The target was a DUF2948 family protein from Asticcacaulis.

Target sequence: MFGKPPLKPIRLMAEAVDDVPPISALVQDAALRFGDMAYDRAGRHFTVRMNRFCHEAPGRQPLRAPSVLRISGVDKVQIRGMDTKNGQQPLSLLDVSVEALEAPAAVLTLRFAGEGPRDIRIETECIDVLLLDLAAPHRAKSAPHHG

Starting binder sequence: DKELKKKIKEARKILREYVKKNYKNILGLLLAAQPVDEDGEKKLSVRVFIIYRPDKDDDDGKIKVLQLEGFASEFDVDKAVKEGKKAIKEIADN

Predicted complex (target, then binder):
């Protein structure tokens, strides 16, 4: 052999508060544009299409995968620090945090890089988050920078 | 499979308690079943993701992910906990 086998695409579900931090770490530094996010009020889900940096790759290989983060059971979405009319606005996802309310309700907050608060606050009836890679990882030009 | 889901939940709970009690630089842990297609057969694997910061002195430092994988048909709670703790200890001690 040869080399290490290629990474497998991720398909992960978060159903509880303690499931969120691993997903948050896996989506850190994901690249997207504002228009890559959608709130389907009728379906009660919020989706984030992104170019995820593959933190799970062994060694220092800079790999990325096209991915979707889907939050279901959504009751309310509040956007702060972003121009909601500029779908081409580039964003870098920093983390996903969770605040439990009266069970099973929760608030999920997507926080983005930039000056001042730049986040999306999502109230949900329960924690129901899917992280799905849409294709196998591919080599990125560079690793992301923190800070 | 209800039986597998119960076993995964139990192992995950034990490992998360262990991490919270003993290690500050382990940021999170997830165990999940994932379908895989191997030689035209659909199987389940159990994947373990351990999120950690190797540089304890840099709170904003680079994160790493240790990934472990095993077949769902071979999943045993006590074995998974034992092997998970060993992996966690190796990350935290190095």
């Amino acid at each position: 052999m040869f080399g290490k086998p290629p990474l497998k695409p991720i398909r992960l579900m978060a159903e509880a508060v303690d499931d969120v931090p691993p997903i948050s770490a896996l989506v850190q530094d994901a690249a997207l544009r504002f228009g890559d996010m959608a709130y389907d009020r009728a379906g009660r889900h919020f989706t984030v299409r992104m170019n995820r940096f593959c933190h799970e790759a062994p060694g220092r290989q800079p790999l990325r995968a096209p991915s979707v983060l889907r939050i279901s059971g959504v009751d309310k979405v509040q956007i702060r620090g972003m121009d909601t009319k500029n779908g081409q606005q580039p964003l870098s996802l920093l983390d996903v945090s969770v605040e439990a309310l009266e069970a099973p309700a929760a608030v999920l907050t997507l926080r983005f890089a930039g000056e001042g608060p730049r986040d999306i606050r999502i109230e949900t009836e329960c924690i129901d988050v899917l992280l799905l890679d849409l294709a196998a990882p591919h080599r990125a030009k560079s690793a992301p920078h923190h800070g | 499979d209800k039986e597998l889901k119960k076993k995964i939940k139990e192992a995950r709970k034990i490992l998360r308690e262990y991490v919270k009690k003993n290690y500050k630089n382990i940021l999170g842990l997830l165990l999940a079943a994932q379908p895989v297609d191997e030689d035209g057969e659909k199987k389940l694997s159990v994947r373990v993701f351990i999120i950690y910061r190797p540089d304890k002195d840099d709170d904003d430092g680079k994160i790493k992910v240790l990934q472990l994988e095993g077949f769902a048909s071979e999943f045993d709670v006590d074995k998974a906990v034992k092997e998970g703790k060993k992996a966690i200890k190796e990350i935290a001690d190095n």

All structures and effects on binding were computed predictions, not measurements.

## Round 1: position 28

With aspartate in place of Gly28, in the binder's first strand, the design ranked about level with the starting sequence, which remained the current lead. Neither could be placed reliably on the target, so there were no contacts to compare.

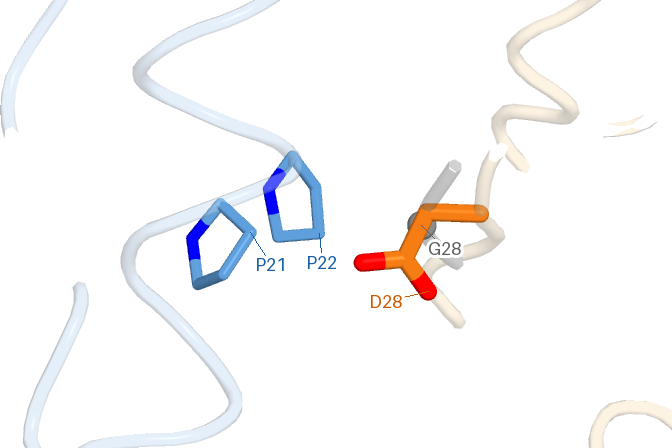
Aspartate in place of binder Gly28, shown with target Pro21 and Pro22, with the old residue in gray, the new one in orange and target residues in blue. In every panel, a dashed line is a polar contact in that particular model; a bond that most other predictions lack is treated as absent in the text.

## Round 2: position 16

Tyrosine in place of Arg16, in the binder's first helix, ranked lower than the current lead and was dropped. It exchanged a flexible, positively charged side chain for a neutral aromatic one, but the binding mode remained too uncertain to explain the decline.

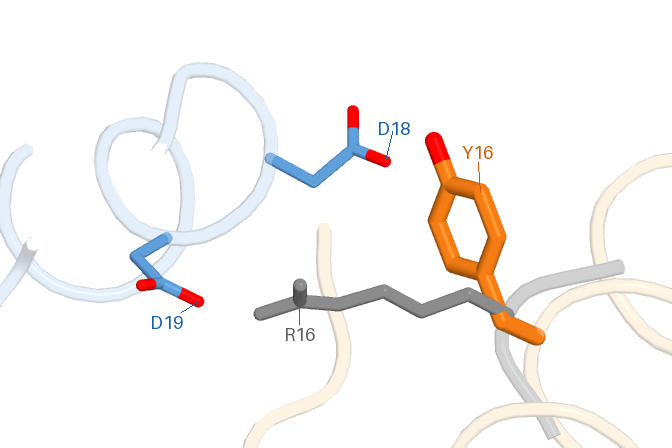
Tyrosine in place of binder Arg16, with target Asp18 and Asp19.

## Round 3: positions 16 and 34

Lysine in place of Arg16, combined with methionine in place of Gln34 in the binder's first strand, lowered the ranking. The first mutation preserved a positive charge, while the second removed a polar amide. No dependable complex emerged, and their effects could not be separated. Neither was kept.

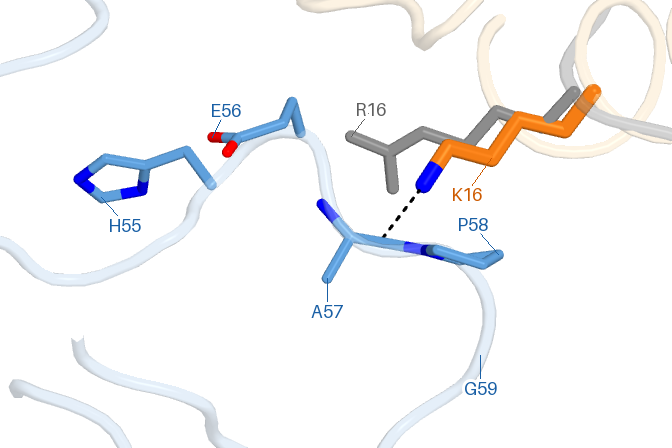
Lysine in place of binder Arg16, with the old binder laid onto the new pose and target His55 through Gly59 drawn.

## Round 4: positions 49 and 65

A binder with tyrosine in place of Phe49 and glutamine in place of Val65 ranked lower and was set aside. Both mutations added polar groups at hydrophobic positions, in the second and third strands respectively. That may have been unfavorable, but there were no trustworthy contacts to support the inference.

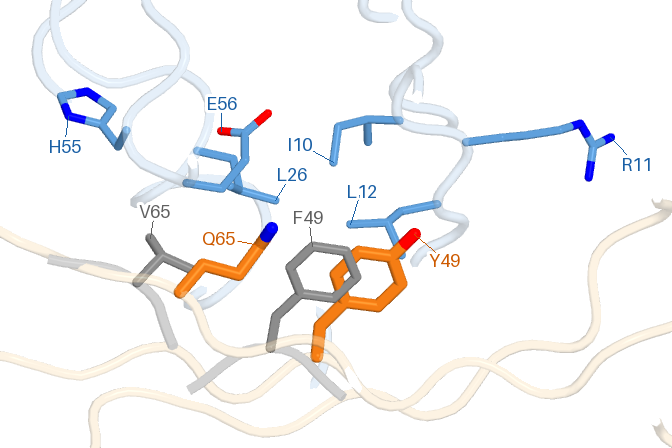
Tyrosine in place of binder Phe49 and glutamine in place of Val65, with target Ile10, Arg11, Leu12, Leu26, His55 and Glu56.

## Round 5: position 51

Glycine in place of Ile51, in the binder's second strand, ranked higher, and this variant became the current lead. The binder now took up a well-defined position on the target, with Gly51 just grazing Pro22 in a target helix. Since glycine has no side chain to pack, the benefit probably came from clearance: the branched isoleucine may have kept that helix from settling against the binder's strands.

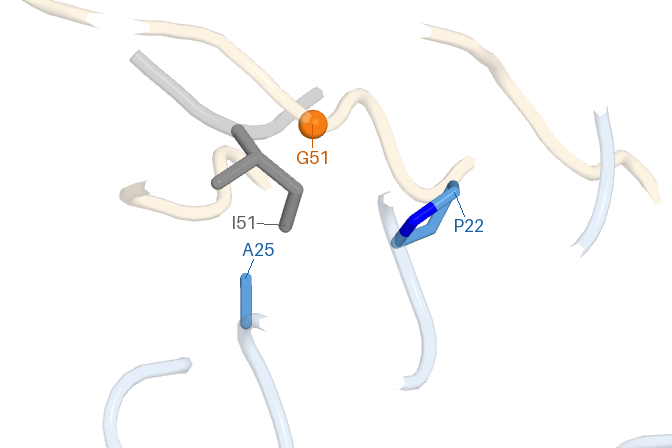
Glycine in place of binder Ile51, with target Pro22 and Ala25.

## Round 6: positions 51 and 70

Phenylalanine in place of both Gly51 and Gly70 ranked far lower than the current lead, so the binder kept its glycines. Gly51 had made glancing contact with target Pro22, as had Gly70, in the third strand, with target Met1 and Phe2. With the rings added, the binding mode became uncertain again. Crowding at either site was a plausible cause.

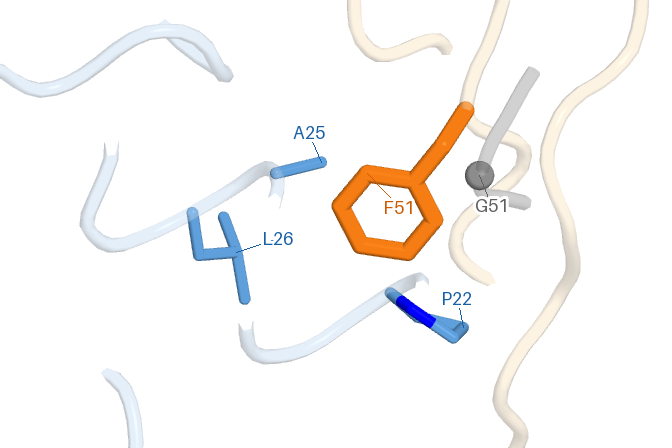
Phenylalanine in place of binder Gly51, with target Pro22, Ala25 and Leu26.

## Round 7: positions 51 and 75

When phenylalanine in place of Gly51 was paired with tyrosine in place of Phe75, the binder ranked far lower and was discarded. Its loop residue Phe75 had rested against target Met1, but the variant had no reliable placement. Phe51 was common to this round and the previous one, which suggested that bulk facing target Pro22 was harmful, although neither round isolated it.

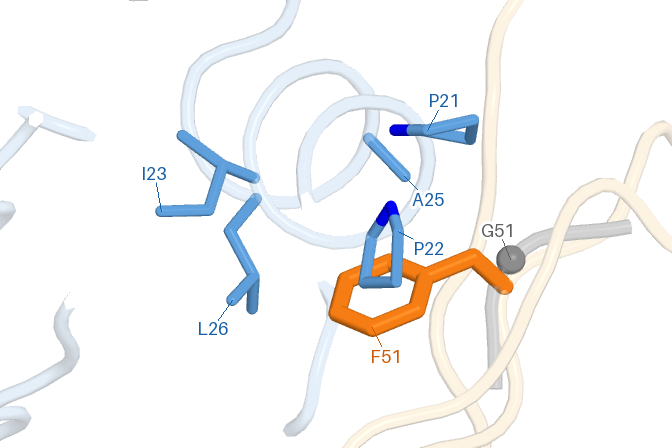
Phenylalanine in place of binder Gly51, with the variant laid onto the earlier design's pose and target Pro21, Pro22, Ile23, Ala25 and Leu26 drawn.

## Round 8: positions 65 and 83

Phenylalanine in place of Val65, together with proline in place of Glu83, ranked lower, leaving the current lead unchanged. Binder Val65 had nestled against target Ala25, Leu26, His55 and Glu56. Glu83, in the binder's second helix, had lain against target Met1 and Phe2 and hydrogen-bonded to their backbone. The variant lost its defined binding mode. The ring may have been too large, or proline may have disturbed the helix.

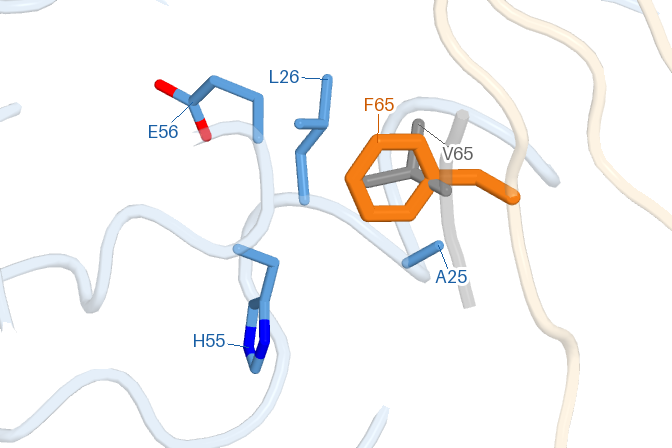
Phenylalanine in place of binder Val65, with target Ala25, Leu26, His55 and Glu56.

## Round 9: position 20

The ranking was essentially unchanged by glutamate in place of Lys20, in the binder's first helix, and the mutation was not adopted. The lysine had only brushed target Asp18, whereas glutamate put a like charge near it. Elsewhere, binder Arg12 gained a salt bridge to target Asp19 and binder Lys62 a hydrogen bond to target His146, perhaps offsetting the repulsion.

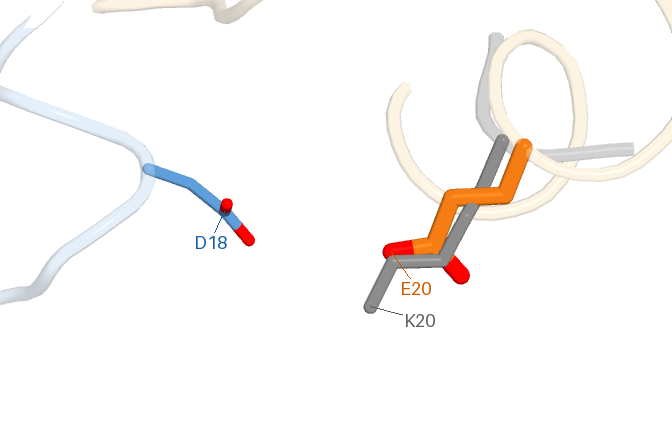
Glutamate in place of binder Lys20, with target Asp18.

## Round 10: positions 30 and 67

With phenylalanine in place of Leu30 and methionine in place of Gln67, the binder ranked far higher and became the current lead. Leu30, in its first strand, had contacted target Asp19, Pro22 and Ile23. The larger ring kept those contacts and also reached target Leu12, Met13 and Ala14, spanning a largely hydrophobic surface from helix to strand. In the binder's third strand, Met67 lay against target Glu56, which the glutamine had scarcely reached.

Binder Arg12 also gained a salt bridge to target Asp19, while binder Ser45 and Phe49 gained packing against target Lys8 and Glu56, respectively. Binder Gln34 lost its hydrogen bond to the backbone of target Pro9, and binder Val48 and Leu68 left target Phe2. Broader nonpolar coverage was a likely source of the improvement, but neither mutation could be credited alone.

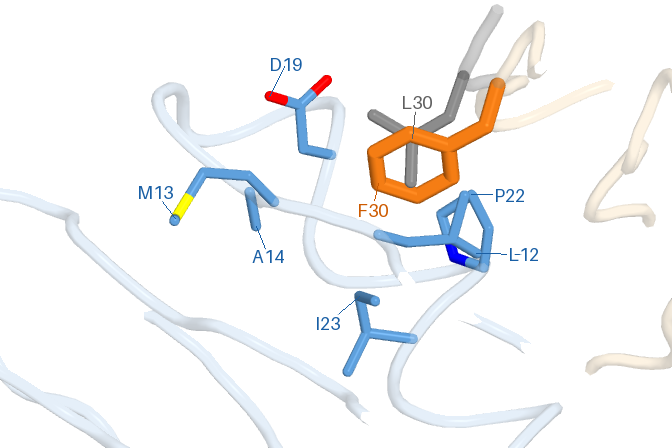
Phenylalanine in place of binder Leu30, with target Leu12, Met13, Ala14, Asp19, Pro22 and Ile23.

## Round 11: position 19

Alanine in place of binder Val19 ranked far lower and was rejected. Neither residue made lasting contact with the target, yet the interface changed. Binder Arg12, Phe30 and Ser45 lost their respective contacts with target Asp19, Ile23 and Lys8, while binder Arg16 and Gln34 gained contacts with target Asp18 and Pro9. The effect was presumably indirect, with valine perhaps helping to hold the first helix in place within the binder.

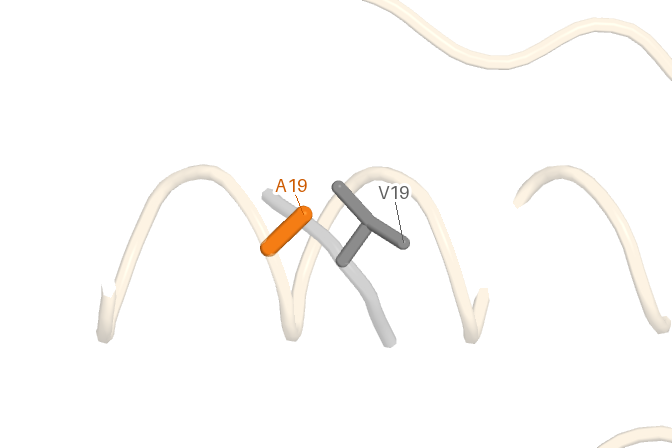
Alanine in place of binder Val19, with no target residue close enough to be drawn.

## Round 12: position 47

Lysine in place of Arg47, in the binder's second strand, sent the design far lower in the ranking, and arginine was retained. Arg47 had hydrogen-bonded to the backbone of target Lys8 and Pro9, whereas the variant could not be placed with confidence. Positive charge was evidently not enough. The site seemed to need the reach and the broad hydrogen-bonding edge of arginine's guanidinium group.

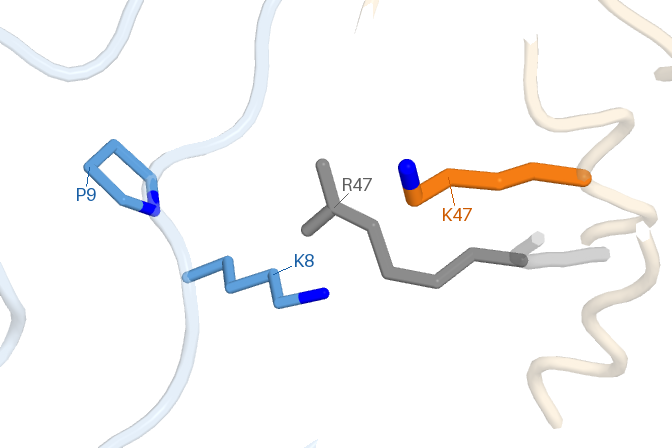
Lysine in place of binder Arg47, with target Lys8 and Pro9.

## Round 13: positions 30 and 51

The combination of isoleucine in place of Phe30 and valine in place of Gly51 ranked far lower and was not carried forward. Binder Ile30 still met target Leu12, Asp19 and Pro22, but no longer Met13, Ala14 or Ile23. Binder Val51 pressed against target Pro22 and Ala25. The binder shifted, its Arg16 engaging target Asp18 while its Arg12, Leu27 and Ser45 lost hold of target Asp19, Pro21 and Lys8, respectively. Reduced coverage at position 30 and renewed bulk at position 51 may both have contributed.

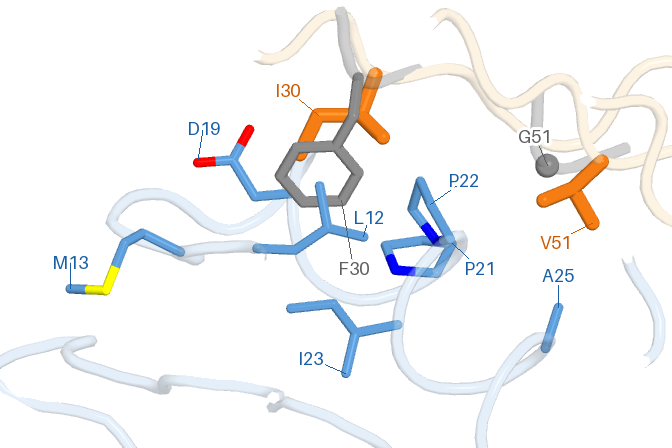
Isoleucine in place of binder Phe30 and valine in place of Gly51, with target residues including Leu12, Met13, Asp19, Pro22, Ile23 and Ala25.

## Round 14: positions 12 and 45

A variant with methionine in place of Arg12 and leucine in place of Ser45 ranked about the same as the current lead, which was kept. Binder Met12 gave up the salt bridge to target Asp19 and found no steady partner. Binder Leu45 lay against target Lys8, as serine had. That lysine gained packing from binder Arg47 but lost its salt bridge to binder Glu69. Either these charge pairs mattered little, or the altered packing compensated for them.

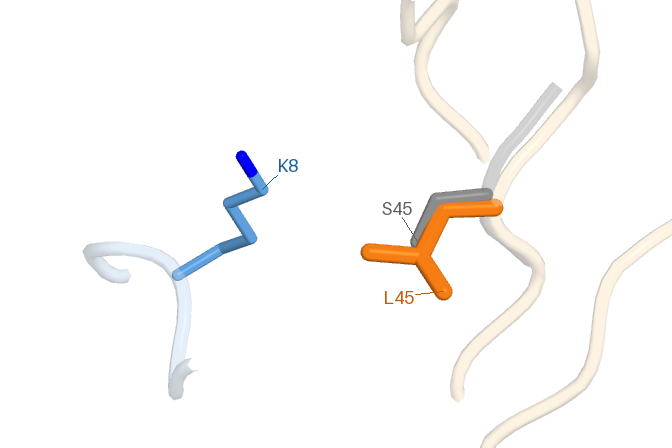
Leucine in place of binder Ser45, with target Lys8.

## Round 15: positions 30 and 69

Isoleucine in place of Phe30, this time with arginine in place of Glu69, ranked lower, and both mutations were dropped. Binder Ile30 again fell short of target Met13 and Ala14. The charge reversal at binder position 69 traded a salt bridge with target Lys8 for packing against target Pro5. Binder Leu29 gained a main-chain hydrogen bond with target Asp18, but binder Arg12 and Ser45 lost their contacts with target Asp19 and Lys8. The result fitted a preference for the ring at position 30, though a positive charge near target Lys8 could also have hurt.

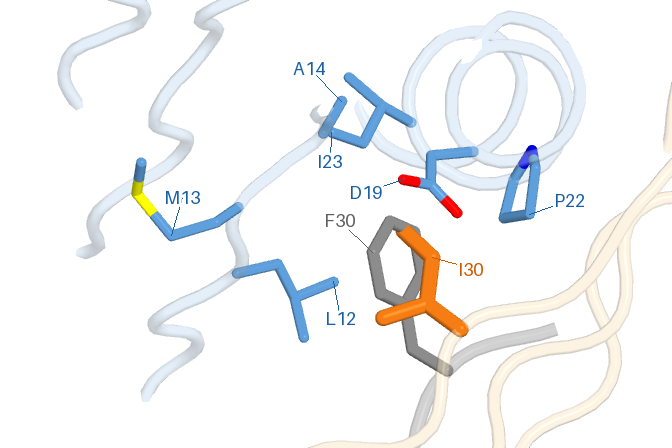
Isoleucine in place of binder Phe30, with target Leu12, Met13, Ala14, Asp19, Pro22 and Ile23.

## Round 16: position 65

The binder ranked lower with alanine in place of Val65, so valine stayed. Alanine still touched target His55 and Glu56 and added a main-chain hydrogen bond to His55, but it no longer reached target Ala25 or Leu26. The binder shifted, gaining contacts with target Asp18 and Phe2, while its Arg12, Leu27 and Phe30 lost those with target Asp19, Pro21 and Ala14. Valine's methyl groups probably helped seat the binder against the target helix.

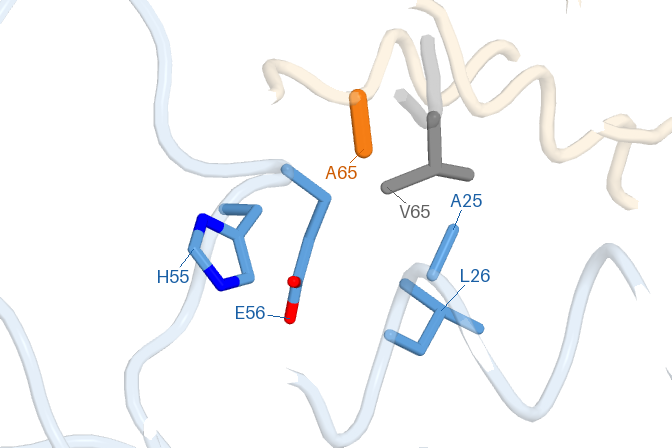
Alanine in place of binder Val65, with target Ala25, Leu26, His55 and Glu56.

## Round 17: position 16

On its own, lysine in place of binder Arg16 ranked higher and was taken into the current lead. Arginine had formed a salt bridge with target Asp19 alone, whereas lysine paired with both Asp18 and Asp19, suggesting a better fit to the adjacent carboxylates. The same mutation had been part of a lower-ranking variant in round 3, but there it came with Met34, in a binder that lacked a defined binding mode.

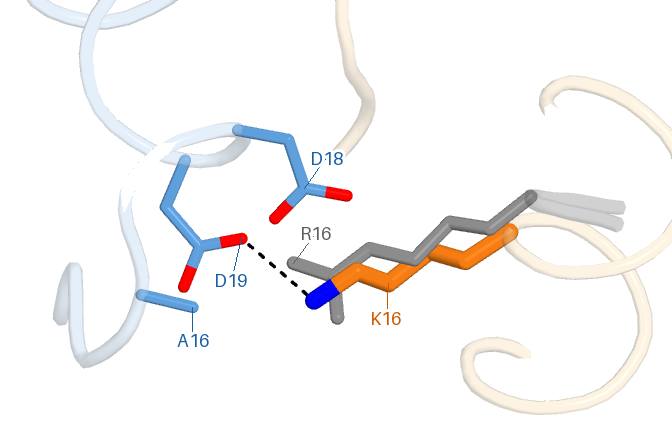
Lysine in place of binder Arg16, with target Ala16, Asp18 and Asp19.

## Round 18: position 2

Glutamate in place of Lys2 made no appreciable difference to the ranking and was not retained. Neither side chain, at the start of the binder's first helix, engaged the target consistently, which probably explained why the charge reversal was tolerated.

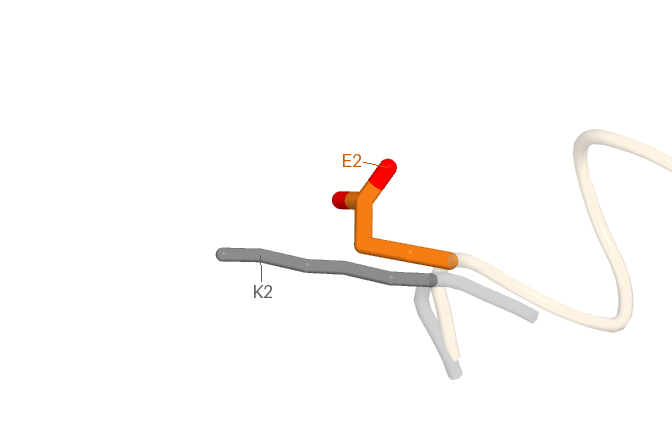
Glutamate in place of binder Lys2, with no target residue near enough to be drawn.

## The resulting design

The best design overall was the one from round 17: DKELKKKIKEARKILKEYVKKNYKNILGLFLAAQPVDEDGEKKLSVRVFIGYRPDKDDDDGKIKVLMLEGFASEFDVDKAVKEGKKAIKEIADN

It ranked far higher than the start and had a confidently predicted interface. It carried lysine in place of Arg16, phenylalanine in place of Leu30, glycine in place of Ile51 and methionine in place of Gln67.

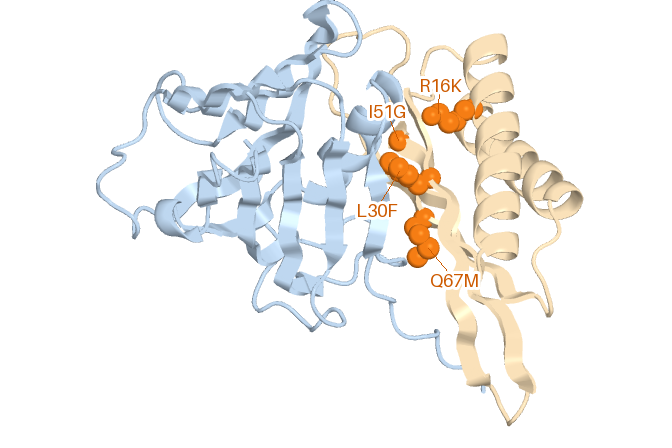
The whole final complex, with the target in pale blue, the binder in pale orange and the side chains that differ from the start as orange spheres.

## What the predictions favored

The predictions favored a hydrophobic face on the binder's strands, fitted around the target helix bearing Pro22. Aromatic binder Phe30 spanned that helix and target Leu12 to Ala14, and flexible binder Met67 met target Glu56, although their benefit was seen only jointly. Binder Phe49 covered target Ile10, Leu12, Leu26 and Glu56. A medium-sized nonpolar residue, valine, suited binder position 65 beside target Ala25 and Leu26, while glycine at binder position 51 appeared to leave room for the helix.

Around this face, the preferred polar residues were specific: arginine at binder position 47 for the backbone of target Lys8 and Pro9, and lysine at binder position 16 for target Asp18 and Asp19. The salt bridges from binder Arg12 and Glu69 seemed more replaceable.

In the binder, the predictions argued against bulk at position 51, lysine at position 47 and, less certainly, loss of the ring at position 30. They also disfavored trimming Val65 or Val19 to alanine, even though Val19 made no steady contact with the target.